Designing a minibinder against cold shock-like protein CspA

Target, CspA: MDTGIVKWFNDAKGFGFITSDNGGEDLFAHFSEIRMDGFKTLKENQRVSFDVKVGPKGKQAANIQAL

Starting binder: MKAEVKVDNVEAPDGKKYRIVEIKVEYKGVTVLIEFYFLNGEEIASVAHPEDEEVLKDPELLKIFEEIKGLGKEMEDIAIKVNEELEKLQ

Predicted complex (target, then binder):
């Protein structure tokens, strides 16, 4: 489990990026990985926890939760 | 079997332009949807729906899923080529 801050998230297209507290490349975030009650979206500068999923094209954020 | 391809371009607050290629295939009453995300001609992510459960139940759907997973770059190459042809019309 890692932590970071939402860099940006596009509500209309359901994707964005998270800047990890551990550094490195920003991580792709998709609305399907958001684990919240109600509407699944993220806000710029929102603190989140997430797992790192290694996909075919690099790392993605999974199991994204608001902190 | 019915297949649809949708291409979107998104300009993000960071100033970068992303291309989203969405491929949707309807087969045996099941919809397989894969979204590919590109930046500067490179695939940076993909997302598939349904994830694993429905696909693993049917070998034909699994084959379709595997074929589609290989098509993202091909669709991006087509988009790049179209842009190149349009530049000749300036």
């Amino acid at each position: 489990m890692d932590t970071g801050i939402v860099k940006w998230f596009n509500d209309a297209k359901g994707f964005g990026f998270i800047t990890s507290d551990n550094g490195g490349e920003d991580l792709f975030a998709h609305f399907s990985e958001i684990r919240m009650d109600g509407f699944k979206t993220l806000k710029e500068n929102q603190r989140v926890s997430f797992d790192v999923k290694v996909g075919p094209k690099g790392k993605q954020a999974a199991n994204i939760q608001a902190l | 079997m019915k297949a649809e391809v949708k291409v979107d371009n998104v300009e993000a607050p960071d100033g970068k332009k992303y291309r989203i290629v969405e491929i949707k295939v309807e087969y045996k009453g099941v919809t397989v949807l894969i979204e590919f995300y590109f930046l500067n001609g490179e695939e940076i992510a993909s997302v598939a729906h349904p994830e694993d459960e429905e696909v693993l139940k049917d070998p034909e759907l699994l084959k379709i899923f595997e074929e589609i997973k290989g098509l993202g770059k091909e669709m991006e190459d087509i988009a790049i080529k179209v842009n190149e042809e349009l530049e000749k019309l300036q």

All structures and changes in binding described here are computed predictions, not measurements.

Problem: Is there any predicted binding penalty from the binder substitution A45L?

Solution: Yes, a penalty. On the binder's fourth strand, A45 rests against target F28. Leucine also reaches target H30, but its bulk may fit poorly here. Alanine stays.

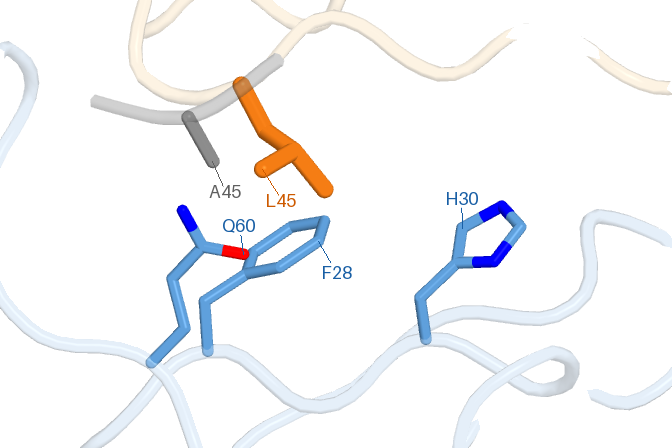
A45L beside target F28, H30 and Q60, with the old side chain gray, the new one orange and target residues blue. Only one of the repeated predictions is pictured each time, with dashes for its possible hydrogen bonds; the text follows the consensus of the predictions, so the two can differ.

Problem: If Y37S were adopted, would it be worth keeping?

Solution: No, predicted binding declines sharply. Y37, on the binder's third strand, lies against target F15, F28 and H30. With serine, no reliable bound arrangement emerges, probably because so small a side chain cannot cover these rings.

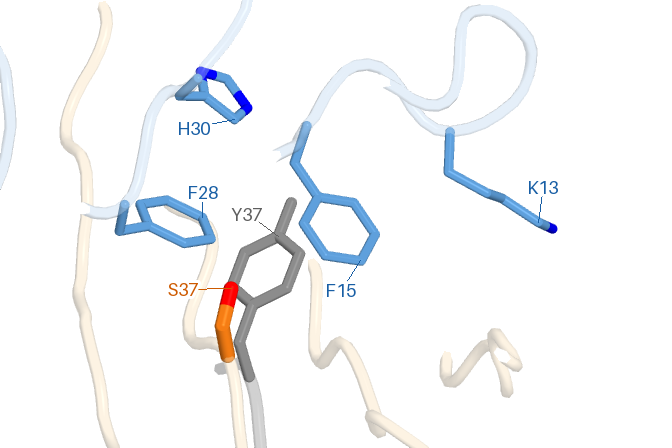
Y37S with target K13, F15, F28 and H30.

Problem: Is the predicted effect of E35Y on affinity positive, negative or null?

Solution: Essentially null, so it is not kept. This third-strand position trades a hydrogen bond to target H30 for a glancing touch. New contacts may compensate: binder D8 settles against target K13, and binder E76 forms a salt bridge with target K57.

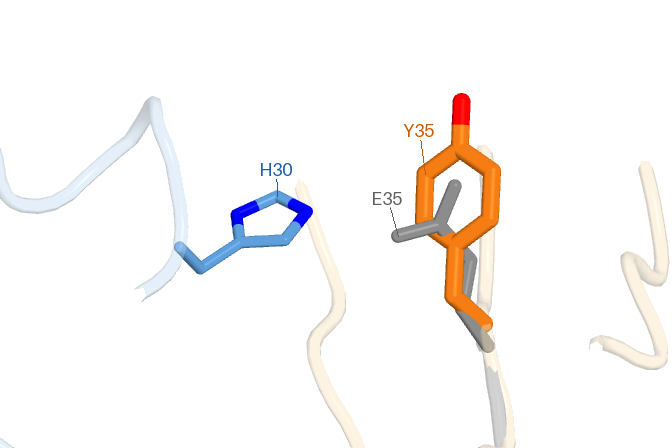
E35Y beside target H30.

Problem: How does the Y18E variant compare with the best design so far in predicted affinity?

Solution: It falls far short. On the binder's second strand, Y18 nestles among target W8, F15 and F17. Glutamate leaves the binder without a dependable placement, suggesting that a charged group is a poor replacement for a ring on this aromatic patch.

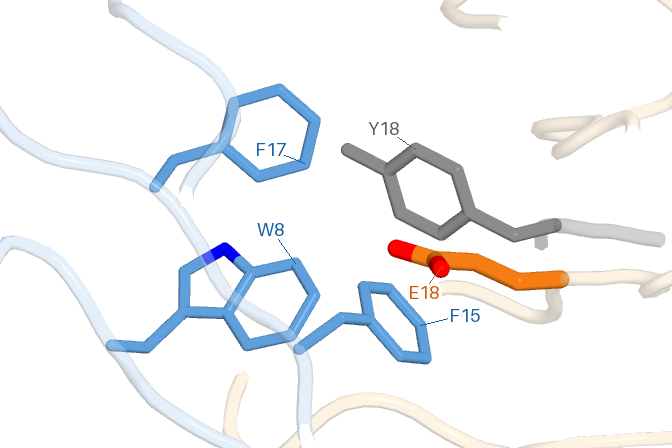
Y18E with target W8, F15 and F17.

Problem: Does D8W carry any predicted binding penalty?

Solution: None, and no bonus either. Binder D8, on the first strand, forms a salt bridge with target K13. Tryptophan leans against that lysine instead, perhaps replacing charge attraction with comparable nonpolar contact. Aspartate stays.

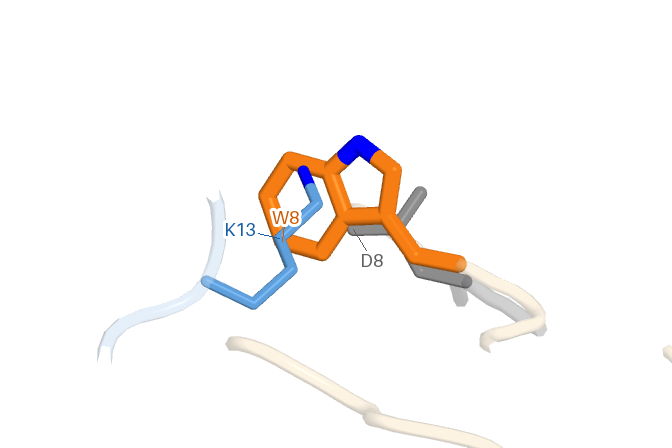
D8W beside target K13.

Problem: Would F65Y be worth keeping for binding purposes?

Solution: Yes, predicted binding improves greatly, and this becomes the best design so far. Neither residue at this second-helix position contacts the target steadily. Elsewhere, the backbone of binder S46 gains a hydrogen bond to target Q60, and binder E53 and E76 gain salt bridges to target K40 and K57, respectively. Binder D14 stops packing against target W8. The effect seems indirect, and the contacts do not reveal how the added hydroxyl causes it.

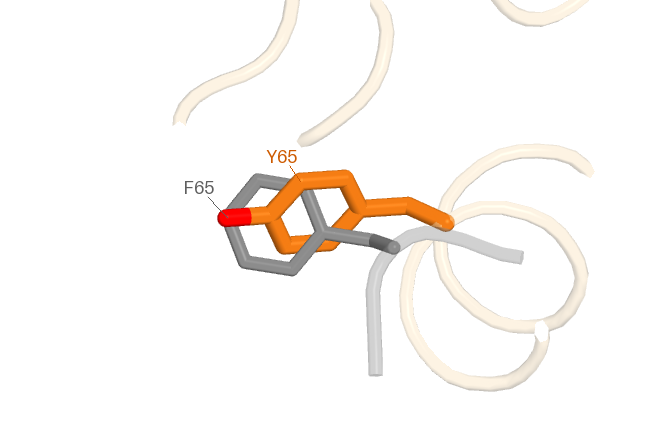
F65Y, with the old binder laid onto the new pose and no target residue near enough to draw.

Problem: With F65Y in place, is the effect of H49Y on affinity positive, negative or null?

Solution: Null in the prediction, so histidine stays. Both rings meet target H30, F31 and S32 from the fourth strand, apparently serving equally well. Binder I20 loses contact with target K13, and binder V47 with target F28, at little evident cost.

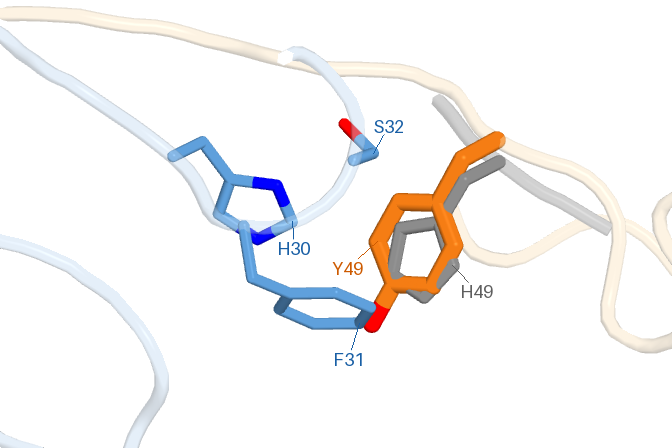
H49Y with target H30, F31 and S32.

Problem: How does A12L/D14P/Y37F compare with the best design so far?

Solution: It falls short in predicted affinity. On the first strand, leucine extends alanine's contact with target W8 to N10 and F15, while proline removes a loop's hydrogen bond to that tryptophan. Phenylalanine keeps target F15 and F28 and adds H30. Binder V10, I20 and V47 lose contact with target F15, K13 and F28, respectively. No single substitution can be blamed.

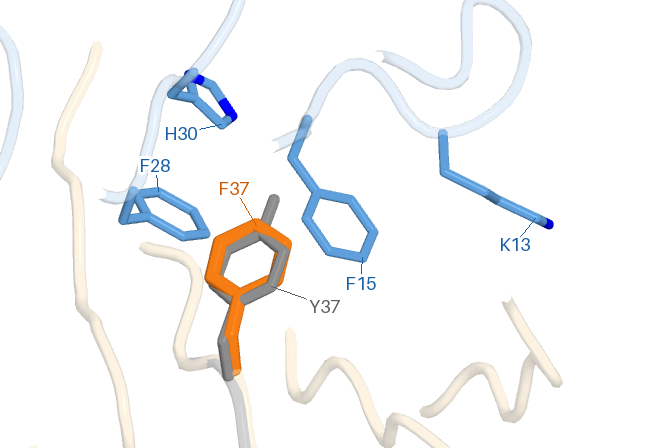
Y37F with target K13, F15, F28 and H30.

Problem: Is any binding penalty expected from S46P?

Solution: None, but no bonus, so serine stays. Proline preserves the fourth strand's backbone hydrogen bond to target Q60 and adds contact with target K57, which loses its salt bridge to binder E76. These changes may offset each other.

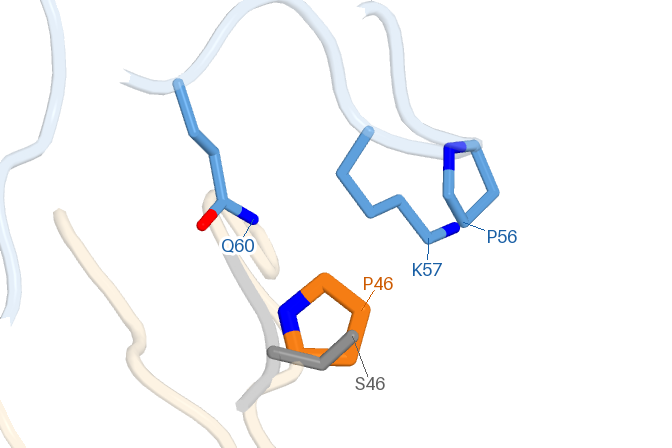
S46P with target P56, K57 and Q60.

Problem: If V10I/I20R/V47L were adopted, would it be worth keeping?

Solution: No, computed binding declines. Binder positions 10 and 47 keep their partners, target K13 and F15 for the former, F28 and H30 for the latter. On the second strand, arginine gives up isoleucine's packing against target K13 and F15. It hydrogen-bonds to that lysine's backbone but brings positive charges together, and binder D8 loses its salt bridge. Repulsion is a plausible cause, though not an isolated one.

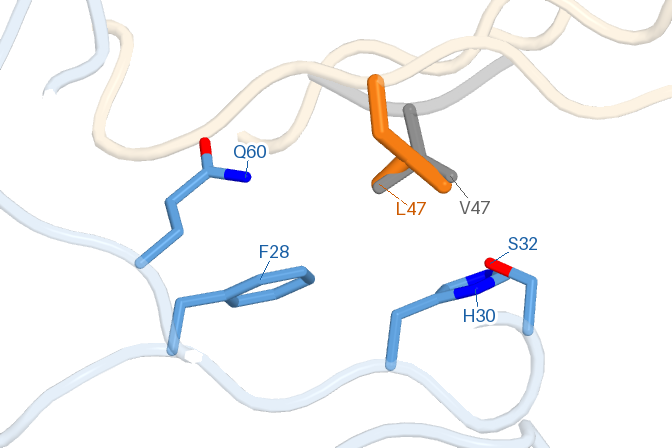
V47L with target F28, H30, S32 and Q60.

Problem: Is the modelled effect of D8G/E35K/E43R on affinity positive, negative or null?

Solution: Strongly negative, with no trustworthy bound structure. Beforehand, binder D8 and E43 form salt bridges with target K13 and K57, and binder E35 hydrogen-bonds to target H30. Removing these acids while adding positive charge probably suits the target's lysines poorly.

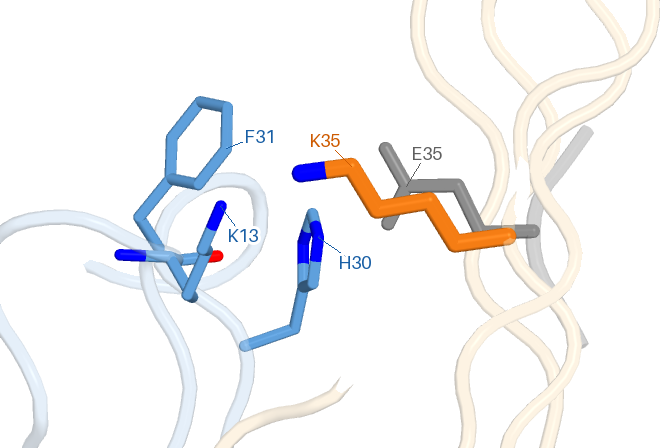
E35K, with the variant laid onto the earlier design's pose, near target K13, H30 and F31.

Problem: How does E43K/A45S/E76D measure up to the best design so far?

Solution: Its predicted affinity is lower. On the fourth strand, lysine touches target P56 in place of glutamate's salt bridge to target K57. The shorter acid at binder position 76, on the second helix, also loses K57. Serine keeps target F28 and hydrogen-bonds to Q60, apparently without making up the difference.

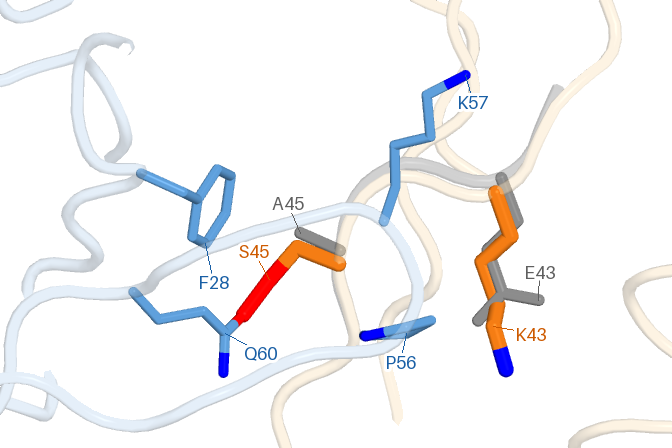
A45S and E43K with target F28, P56, K57 and Q60.

Problem: Is there any predicted penalty from E43K alone?

Solution: Yes, a penalty. The new lysine only grazes target K57, which loses its salt bridges to binder positions 43 and 76. Charge reversal here is enough to hurt, probably by replacing attraction with repulsion.

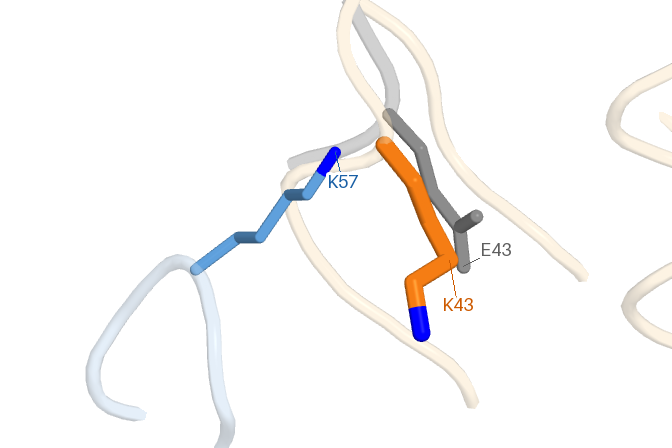
E43K beside target K57.

Problem: Would A3T be worth adopting?

Solution: Not especially; predicted binding barely changes. Neither side chain at this first-strand position holds a target contact. Binder E76 loses its salt bridge to target K57, suggesting that this pairing is dispensable.

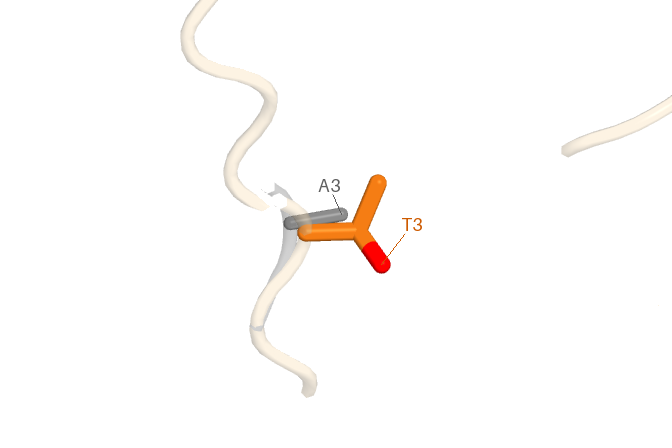
A3T, with no target residue near enough to draw.

Problem: Is the predicted effect of A45S/S46T/H49N on affinity positive, negative or null?

Solution: Negative, by a wide margin. Serine gains a hydrogen bond to target Q60, but binder position 46 loses its backbone bond to that residue. Asparagine gives up histidine's contacts with target H30, F31 and S32, and binder E53 and E76 lose their salt bridges. The fourth strand seems to loosen, though the individual contributions are unresolved.

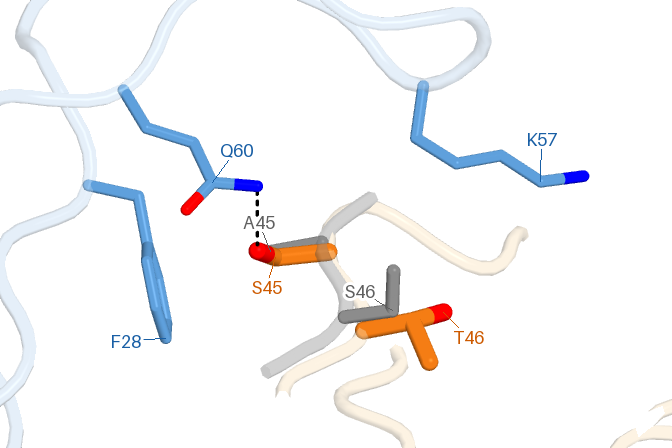
A45S and S46T with target F28, K57 and Q60.

Problem: How does Y37A/E43M/S46N compare with the best design so far?

Solution: It trails far behind in predicted affinity. Alanine retains target F28 but loses F15, methionine exchanges the salt bridge to target K57 for contact with P56, and asparagine preserves the backbone bond to target Q60. Binder E42 picks up K57 without rescuing the design. Losing the tyrosine ring probably contributes, as with Y37S.

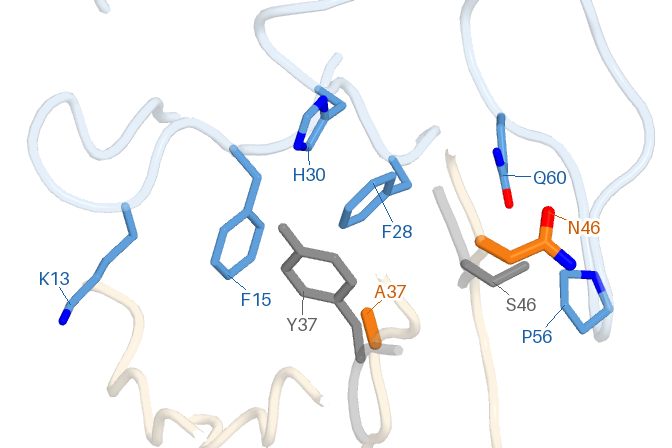
Y37A and S46N with target K13, F15, F28, H30, P56 and Q60.

Problem: Is there any predicted binding penalty from I34H/S46P/H49Y?

Solution: None; it is a bonus, and all three join F65Y in the best design so far. Proline again touches target K57 and keeps the backbone bond to Q60, while tyrosine covers target H30, F31 and S32. Binder E76 loses its salt bridge. Third-strand position 34 has no lasting target contact before or after. Since S46P and H49Y each change little alone, the gain may come indirectly from I34H or from the combination; the contacts do not settle it.

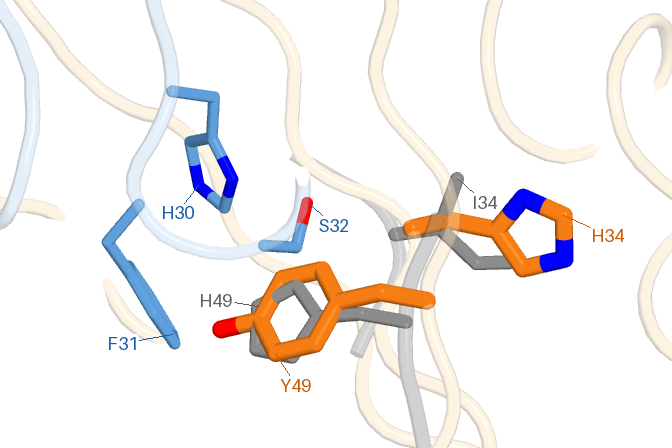
H49Y and I34H with target H30, F31 and S32.

Problem: If L33F were added to this design, would it be worth keeping?

Solution: Not especially; modelled binding hardly moves. Neither residue at this third-strand position engages the target steadily, so the ring presumably has little to offer the interface.

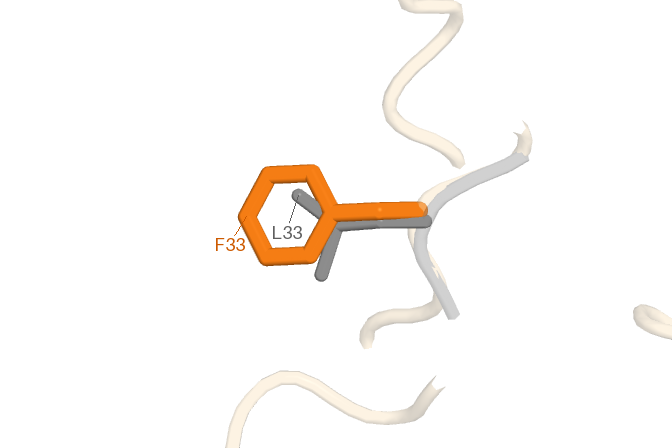
L33F, with no target residue close enough to show.

Problem: Is the predicted effect of D8E/Y18A/E35K on affinity positive, negative or null?

Solution: Strongly negative. Glutamate maintains the salt bridge to target K13, but alanine loses target W8 and F17, keeping only F15, and lysine forfeits the hydrogen bond to target H30. Binder P46 also lets go of target K57 and Q60. Together with Y18E, this points to the missing ring, though E35K may contribute.

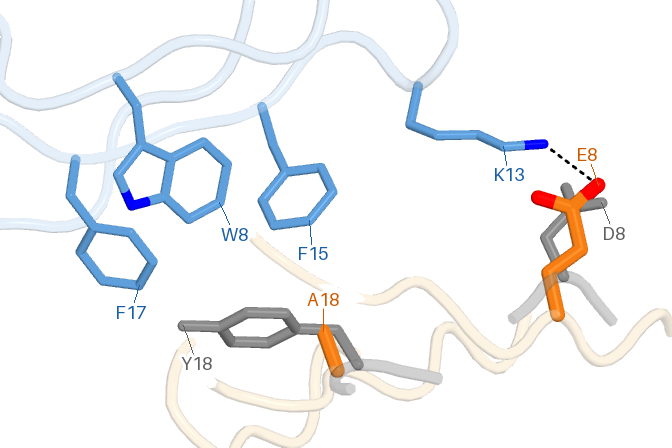
Y18A and D8E with target W8, K13, F15 and F17.

The best design overall carries I34H/S46P/H49Y/F65Y. It has a confidently modelled interface and is predicted to bind far better than the starting binder.

Final binder: MKAEVKVDNVEAPDGKKYRIVEIKVEYKGVTVLHEFYFLNGEEIAPVAYPEDEEVLKDPELLKIYEEIKGLGKEMEDIAIKVNEELEKLQ

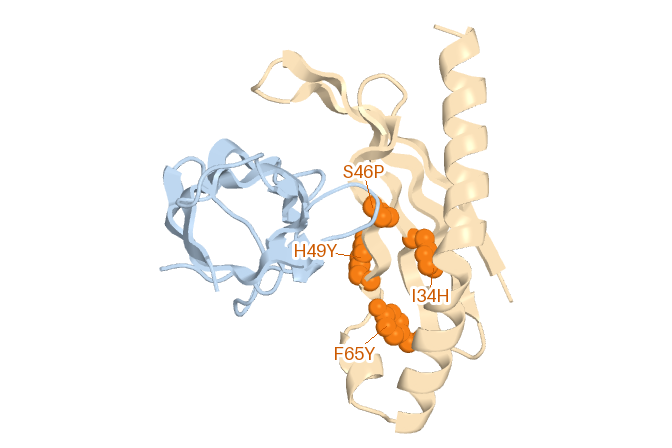
The whole final complex, with the target pale blue, the binder pale orange and side chains that differ from the start as orange spheres.

The predictions favor a binder that covers CspA's exposed aromatic residues with rings of its own: binder Y18 against target W8, F15 and F17, and binder Y37 against target F15, F28 and H30. Histidine or tyrosine suits binder position 49. Around these, the favored design keeps nonpolar V10, I20 and V47, a small A45, and serine or proline at position 46 with its backbone bonded to target Q60.

At the edges, the predictions favor an acid at binder position 43, near target K57, while positions 8 and 35 tolerate tryptophan and tyrosine, respectively. Away from direct contact, they strongly prefer tyrosine to phenylalanine at binder position 65. They disfavor removing the central rings, crowding position 45 with leucine, and placing positive charge beside the target's lysines.